Side-chain replacements in a nanobody against a cupin domain protein

The target was the cupin type-1 domain-containing protein from Pelagomonas calceolata.

Target sequence: MASPDVVCQPCGSALGAPTKEFGGAKMWLKKDLPDGRQVQRIFIPKGFDWVKTISPMLSKAGEGPVMWCPVTHFGYLESGSMGIKFKDDPDNIKIIKAGETYLVPPGHIPVMNEDAVMVEFTQDTTYTSAEVQAKMKD

Starting nanobody, numbered sequentially along the chain: QVQLVESGGGLVQAGGSLRLSCAASGFTVGDYAMAWYRQAPGKEREWVAAIWSYKGIIKYADSVKGRFTISRDNAKNTVYLQMNSLKPEDTAVYYCYVFVGRDYWGQGTQVTVSA

Modelled complex:
């Protein structure tokens, strides 16, 4: 039997086109991994406004607006920094720095004071469902 | 100093109409996501309608779709909720909402729909 391919690259620094672009953010997505796993490489630019760009995409008709990200994020910040604002304590922004791993519970939004690149690992399809993907056309 | 002041509530007979206004200060209405919520006595606050700055996207709760219309007037810095074909079930305090870095709420305006 052939050995499995052990490298799971969601698109590297030699950069193919991103899988999705939204509000200046870019995602390189690897899905169809065992157990529904996904690997996402994400670029988020300075000044990214999650509520302006992502909230309407995640907010389904008939189900109240989604103003705070409902997804747990598990990842590694490769470059830059990322602020995290929580709904329950919005005046205390937590900072994730390059080289740190993170687990961010639901009820947050990013605060981007500089460009950042990160890699996230998830089984959640909230951002990658066919409905959301269709709304993110160029 | 974000402020939201709702007005236009009152008593109306079933089948009637009202227009609610939410006068905003401390931000520009067209630049932020805004919504209307309502809370009936003994119930939790529920979403009614929302308008986003991105592409002017508008969404409604199923219970009001086709009867209520959210809109905005950027020159007056005001968001509206036009409520038509009102039912007794629409009786509630209606709250204006904006997201400007965090959630902000108005103080509410009472709408009462009598049979």
């Amino acid at each position: 039997m052939a050995s499995p391919d052990v490298v799971c690259q969601p698109c590297g620094s030699a950069l193919g086109a991103p899988t999705k672009e939204f509000g200046g953010a870019k995602m390189w997505l690897k899905k169809d991994l065992p157990d529904g796993r996904q690997v996402q490489r994400i670029f988020i630019p300075k000044g990214f406004d999650w509520v302006k760009t992502i909230s309407p995409m995640l907010s389904k008709a008939g189900e109240g607006p989604v103003m705070w990200c409902p997804v747990t994020h598990f990842g590694y910040l490769e470059s830059g920094s990322m602020g995290i604002k929580f709904k329950d304590d919005p005046d205390n922004i937590k900072i994730i720095k390059a080289g740190e791993t993170y687990l961010v519970p639901p009820g947050h939004i990013p605060v981007m004071n500089e460009d950042a690149v990160m890699v996230e690992f998830t089984q959640d399809t909230t951002y990658t469902s066919a409905e959301v993907q269709a709304k993110m056309k160029d | 100093q974000v402020q939201l002041v709702e007005s236009g509530g009152g008593l109306v007979q079933a089948g009637g109409s009202l227009r609610l206004s939410c006068a905003a200060s401390g931000f520009t209405v067209g630049d932020y996501a805004m919504a209307w919520y309502r809370q009936a006595p003994g119930k939790e606050r529920e979403w009614v309608a929302a308008i986003w700055s991105y592409k002017g996207i508008i969404k409604y709760a199923d219970s009001v779709k086709g009867r209520f219309t959210i809109s905005r007037d950027n020159a007056k810095n005001t968001v509206y909720l036009q409520m038509n074909s009102l039912k007794p079930e629409d009786t509630a305090v209606y709250y204006c909402y904006v997201f400007v870095g965090r959630d902000y709420w108005g103080q509410g305006t009472q709408v009462t729909v009598s049979a």

All structures and outcomes described here were predicted by computation, and none was measured in an experiment.

1. The binder replacements W52→L/K59→G, both in CDR2, were predicted to be highly damaging. In the starting design, binder W52 hydrogen-bonded to target S55 and lay against S55, P56, S59, P65 and M67, while binder K59 hydrogen-bonded to the target backbone at P56 and S59. The variant could not be placed reliably on the target. Leucine lacks the breadth and donor NH of an indole, and glycine has no side chain, so either loss could have mattered. The starting design remained the parent sequence.

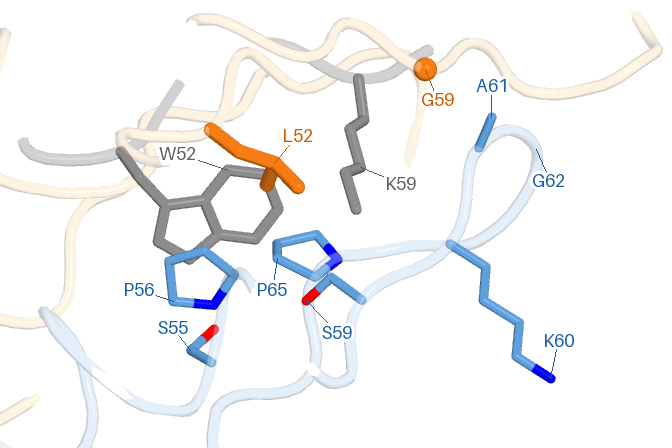
W52→L/K59→G near target S55, P56, S59 and P65, with old side chains in gray, new ones in orange and target residues in blue. In every panel, a dashed line is a polar contact in that particular model; some don't hold up in repeat predictions, and the text doesn't count them.

2. With K59→G/R102→S, predicted binding was weaker. Binder R102, in CDR3, had rested on target P90 and formed a salt bridge with D91. Neither new residue kept a lasting contact, and binder A50 and W52 lost touch with target P65 and M67, respectively, although binder Y54 picked up target T53. Long basic side chains probably suited these target loops, but their contributions could not be separated. The parent sequence was kept.

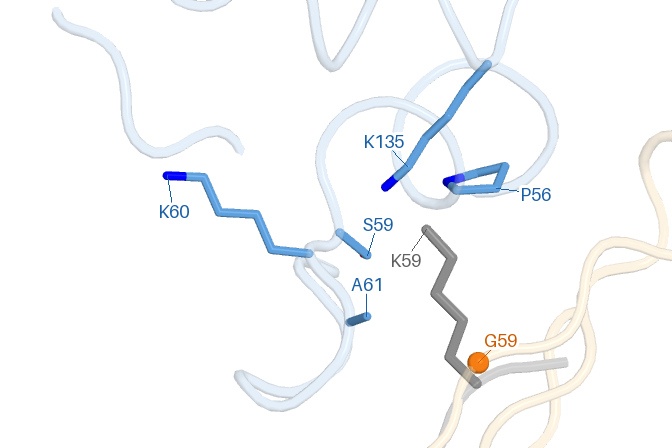
K59→G beside target P56, S59, K60, A61 and K135.

3. The pair Y54→V/G101→E was predicted to be tolerated, leaving the design about level with the parent sequence. Binder Y54, in CDR2, had covered target K52, P56 and M57, whereas valine reached only K52. In CDR3, binder E101 preserved the backbone hydrogen bond to target K85 and added a salt bridge to it. The gain may have offset the loss, or both may have mattered little. Neither replacement was carried forward.

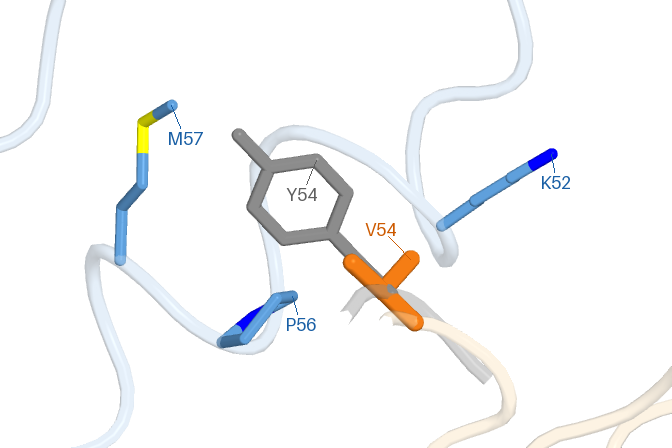
Y54→V with target K52, P56 and M57.

4. Predicted binding was much weaker after Y97→E/F99→I in CDR3. Binder Y97 had leaned on target M67, and binder F99 had occupied a hydrophobic patch formed by target V51, M67, W68 and I109. No dependable complex emerged, and the variant was dropped. A carboxylate beside methionine and a smaller, branched side chain in place of a flat ring were both plausible mismatches for this nonpolar surface.

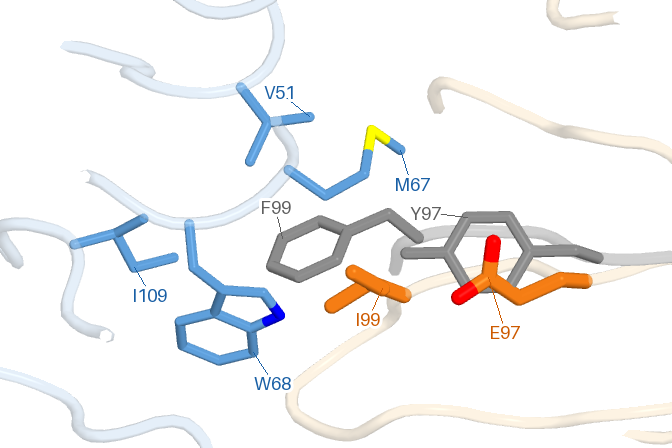
Y97→E/F99→I facing target V51, M67, W68 and I109.

5. At the same positions, Y97→F/F99→A was predicted to be harmful. Binder F97 still met target M67, so that contact did not require the hydroxyl. Binder A99, however, only grazed M67 and no longer reached target V51, W68 or I109, and binder W52 also parted from M67. The uncovered hydrophobic patch was the likelier cause, although the pair did not isolate it. The parent sequence stayed unchanged.

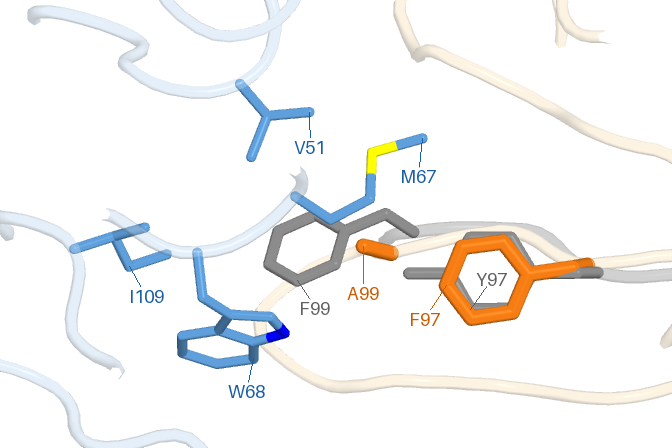
Y97→F/F99→A with target V51, M67, W68 and I109.

6. The variant F99→Y/R102→G was predicted to be very damaging and was discarded. It added a hydroxyl to the binder ring at the hydrophobic patch and removed the side chain that had paired with target D91. Glycine may also have loosened CDR3. Because the binder's placement was uncertain, these explanations rested on the parent sequence's contacts alone.

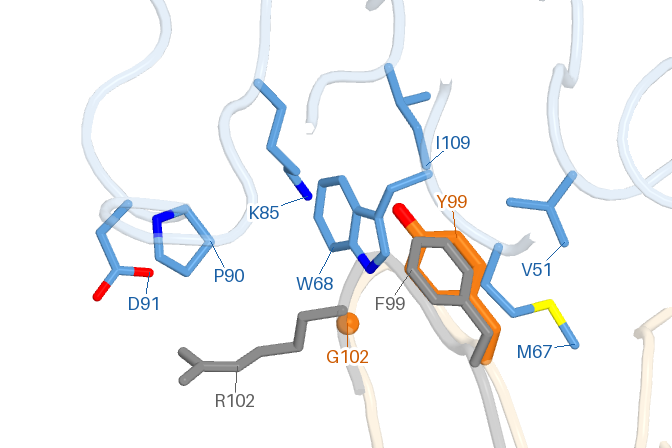
F99→Y/R102→G among target V51, M67, W68, K85, P90, D91 and I109.

7. In CDR2, S53→T/Y54→K gave weaker predicted binding. Binder position 53 only brushed target K52, whether serine or threonine. Binder K54 gave up the tyrosine's packing against target K52, P56 and M57, retaining just a glancing contact with K52. Since valine had shed some of that packing in variant 3 without a net penalty, placing a positive charge near the target lysine may have been the greater problem. The pair was not retained.

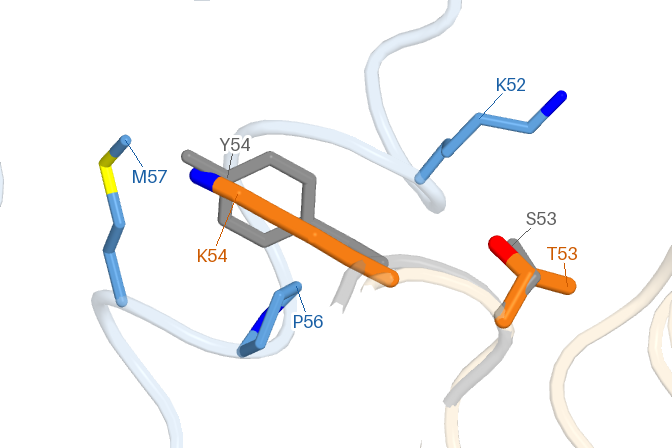
S53→T/Y54→K next to target K52, P56 and M57.

8. The combination W52→M/Y97→D was predicted to be severely harmful. No trustworthy binding arrangement was found, and the parent sequence stood. A flexible methionine could not be expected to reproduce the tryptophan's flat face or its hydrogen bond to target S55, while aspartate put a charge where a ring had met target M67. As in variant 1, the result suggested an important role for binder W52, with a second replacement again clouding the inference.

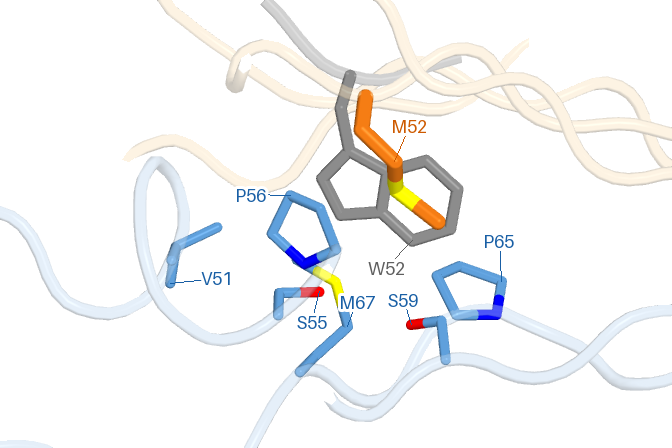
W52→M surrounded by target V51, S55, P56, S59, P65 and M67.

9. For F99→L/G101→N/D103→F, all in CDR3, predicted binding was far weaker. The original binder residues had supplied packing on the hydrophobic patch, a backbone hydrogen bond to target K85 and a hydrogen bond to target W68, respectively. A phenylalanine side chain cannot take over the hydrogen bond of an aspartate, but without a reliable complex the loss could not be assigned to any one replacement. The variant was set aside.

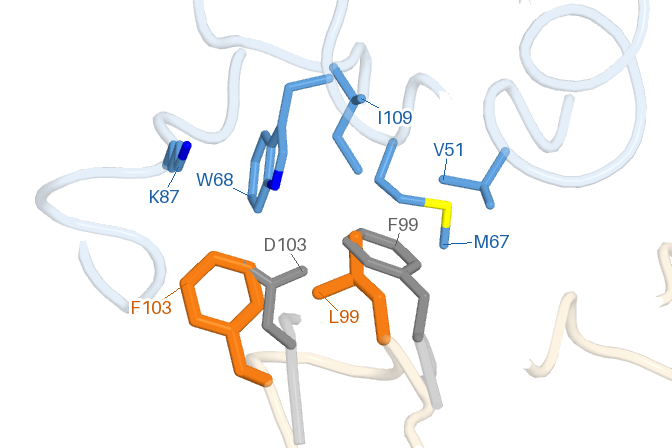
F99→L/D103→F near target V51, M67, W68, K87 and I109.

10. The pair Y32→N/D103→E was predicted to be advantageous. Binder position 32, in CDR1, made no persistent target contact before or after, and binder E103 hydrogen-bonded to target W68 just as aspartate had. The contacts therefore did not explain the gain, although the longer glutamate might have reached its partner more comfortably. This variant became the parent sequence.

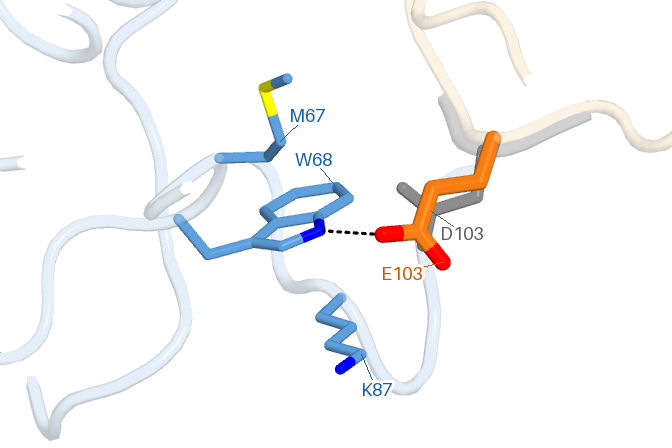
D103→E alongside target M67, W68 and K87.

11. With A50→I/V100→A, predicted binding was stronger. Binder A50, in CDR2, had touched only target P65, whereas isoleucine spanned P65 and M67. Binder position 100 had no sustained target contact in either form. Elsewhere, binder A33 lost its contact with target M67, and binder Y60 its backbone hydrogen bond to target G62. Fuller nonpolar packing at position 50 plausibly outweighed these losses, though A100 may have contributed. Both replacements entered the parent sequence.

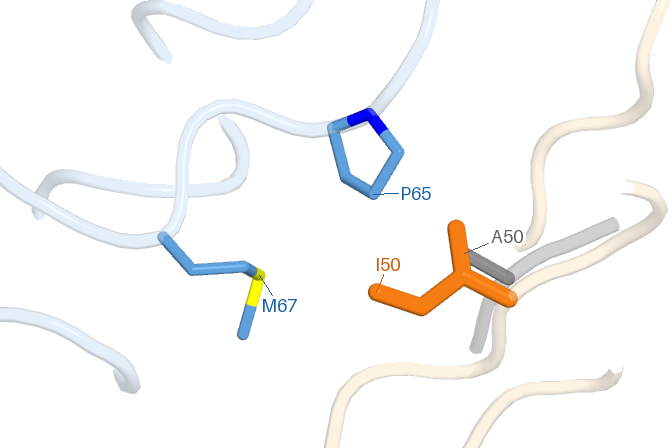
A50→I against target P65 and M67.

12. The variant S53→D/F99→L was predicted to be damaging. Binder D53 now packed against target K52, but it also sat close to the like charge of target D49. Binder L99 held on to target V51, M67 and W68 while falling short of I109. Charge repulsion, incomplete coverage of the patch or both could have accounted for the result, and neither replacement was kept.

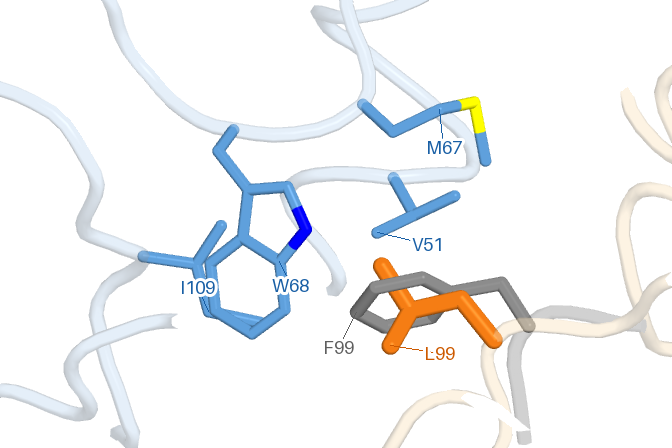
F99→L with target V51, M67, W68 and I109.

13. Predicted binding became weaker with I50→V/F99→Y. Binder V50, one carbon smaller, kept target P65 but lost M67. Binder Y99 preserved the phenylalanine's packing partners and added a hydrogen bond to target K85. The lost reach at position 50 fitted the lesson of variant 11, though the cost of stripping water from the new hydroxyl may also have counted. The parent sequence was retained.

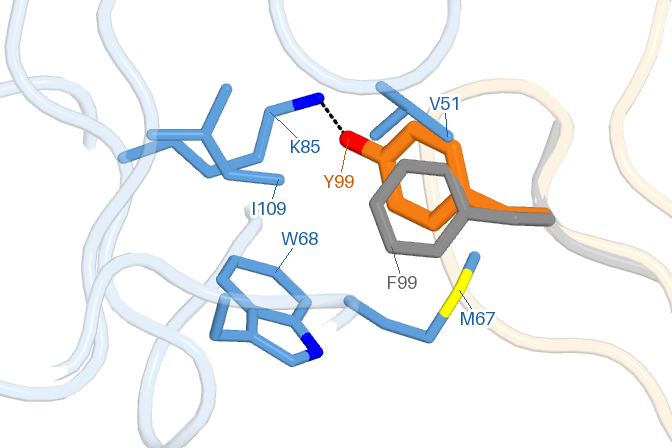
F99→Y beside target V51, M67, W68, K85 and I109.

14. The CDR2 replacements I50→A/K55→P/I57→F were predicted to be harmful. Binder A50 no longer reached target M67, binder P55 lost the lysine's faint contact with target D138, and binder F57 lay on target P56 as isoleucine had. The contacts of binder A33 and Y60 returned without rescuing the design. This again pointed toward isoleucine at position 50, although proline could also have strained the loop. None was adopted.

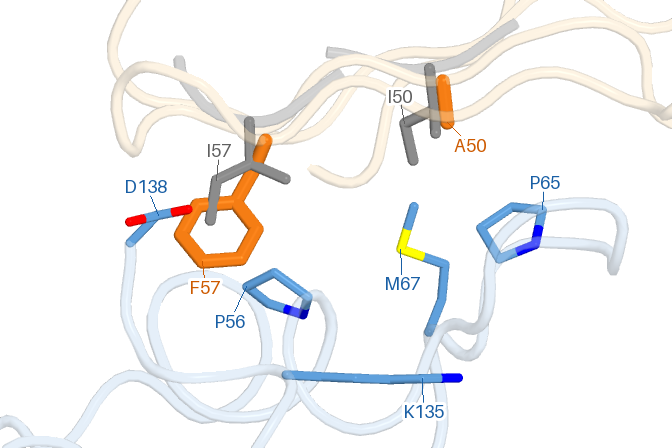
I50→A/I57→F with target P56, P65, M67, K135 and D138.

15. The combination Y54→D/G101→T/R102→K was predicted to be helpful. In the parent sequence, binder Y54 by now packed only against target K52, and aspartate kept that contact while adding a salt bridge. Binder T101 maintained the backbone hydrogen bond to target K85, and binder K102 still rested on target P90 and paired with D91. Binder W52 gained target V51, while binder Y97 lost target M67. The new charge pair was a plausible cause, consistent with variant 7, but it was not tested alone. All three replacements were carried forward.

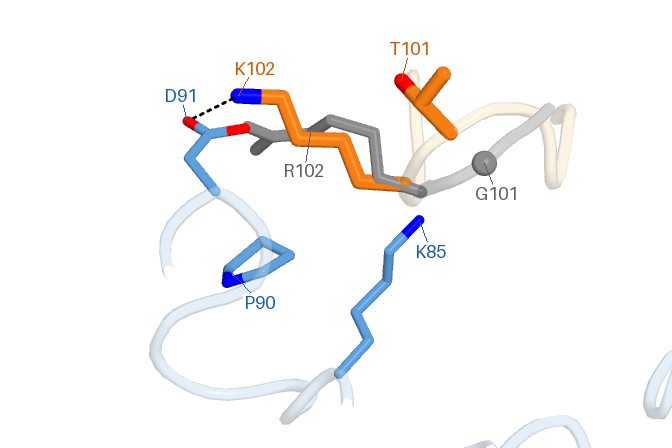
G101→T/R102→K near target K85, P90 and D91.

Variant 15 was the best design overall. It carried Y32→N/A50→I/Y54→D/V100→A/G101→T/R102→K/D103→E, its interface was modelled with confidence, and its predicted binding was much stronger than that of the starting nanobody.

Final sequence: QVQLVESGGGLVQAGGSLRLSCAASGFTVGDNAMAWYRQAPGKEREWVAIIWSDKGIIKYADSVKGRFTISRDNAKNTVYLQMNSLKPEDTAVYYCYVFATKEYWGQGTQVTVSA

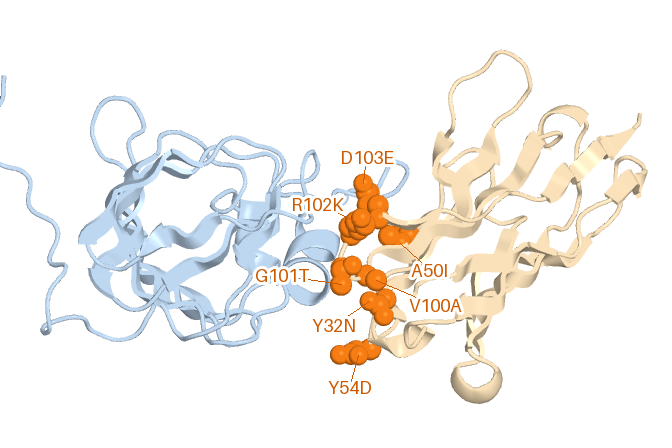
The whole final complex, with the target in pale blue, the binder in pale orange and side chains that differ from the start as orange spheres.

Against this target, the predictions favored a nonpolar core on the binder: tryptophan at 52 across target V51, S55, P56, S59 and P65, phenylalanine at 99 on target V51, M67, W68 and I109, and isoleucine at 50 reaching both target P65 and M67. Binder W47 and I57 extended this surface over target E63 to P65 and target P56, respectively.

Around that core, they favored complementary polar groups: an acid at binder 54 for target K52, a long basic side chain at binder 102 for target D91, lysine at binder 59 for the target backbone at S59, and glutamate at binder 103 for target W68. Binder 101 met target K85 through its backbone and kept that bond as glycine, glutamate or threonine.

The predictions disfavored variants that replaced binder W52 or F99, shortened I50, stripped the basic side chains from 59 or 102, made 97 acidic, or brought like charges together at 53 or 54. Because every variant combined replacements, each of these preferences remained an inference about a single position drawn from joint outcomes.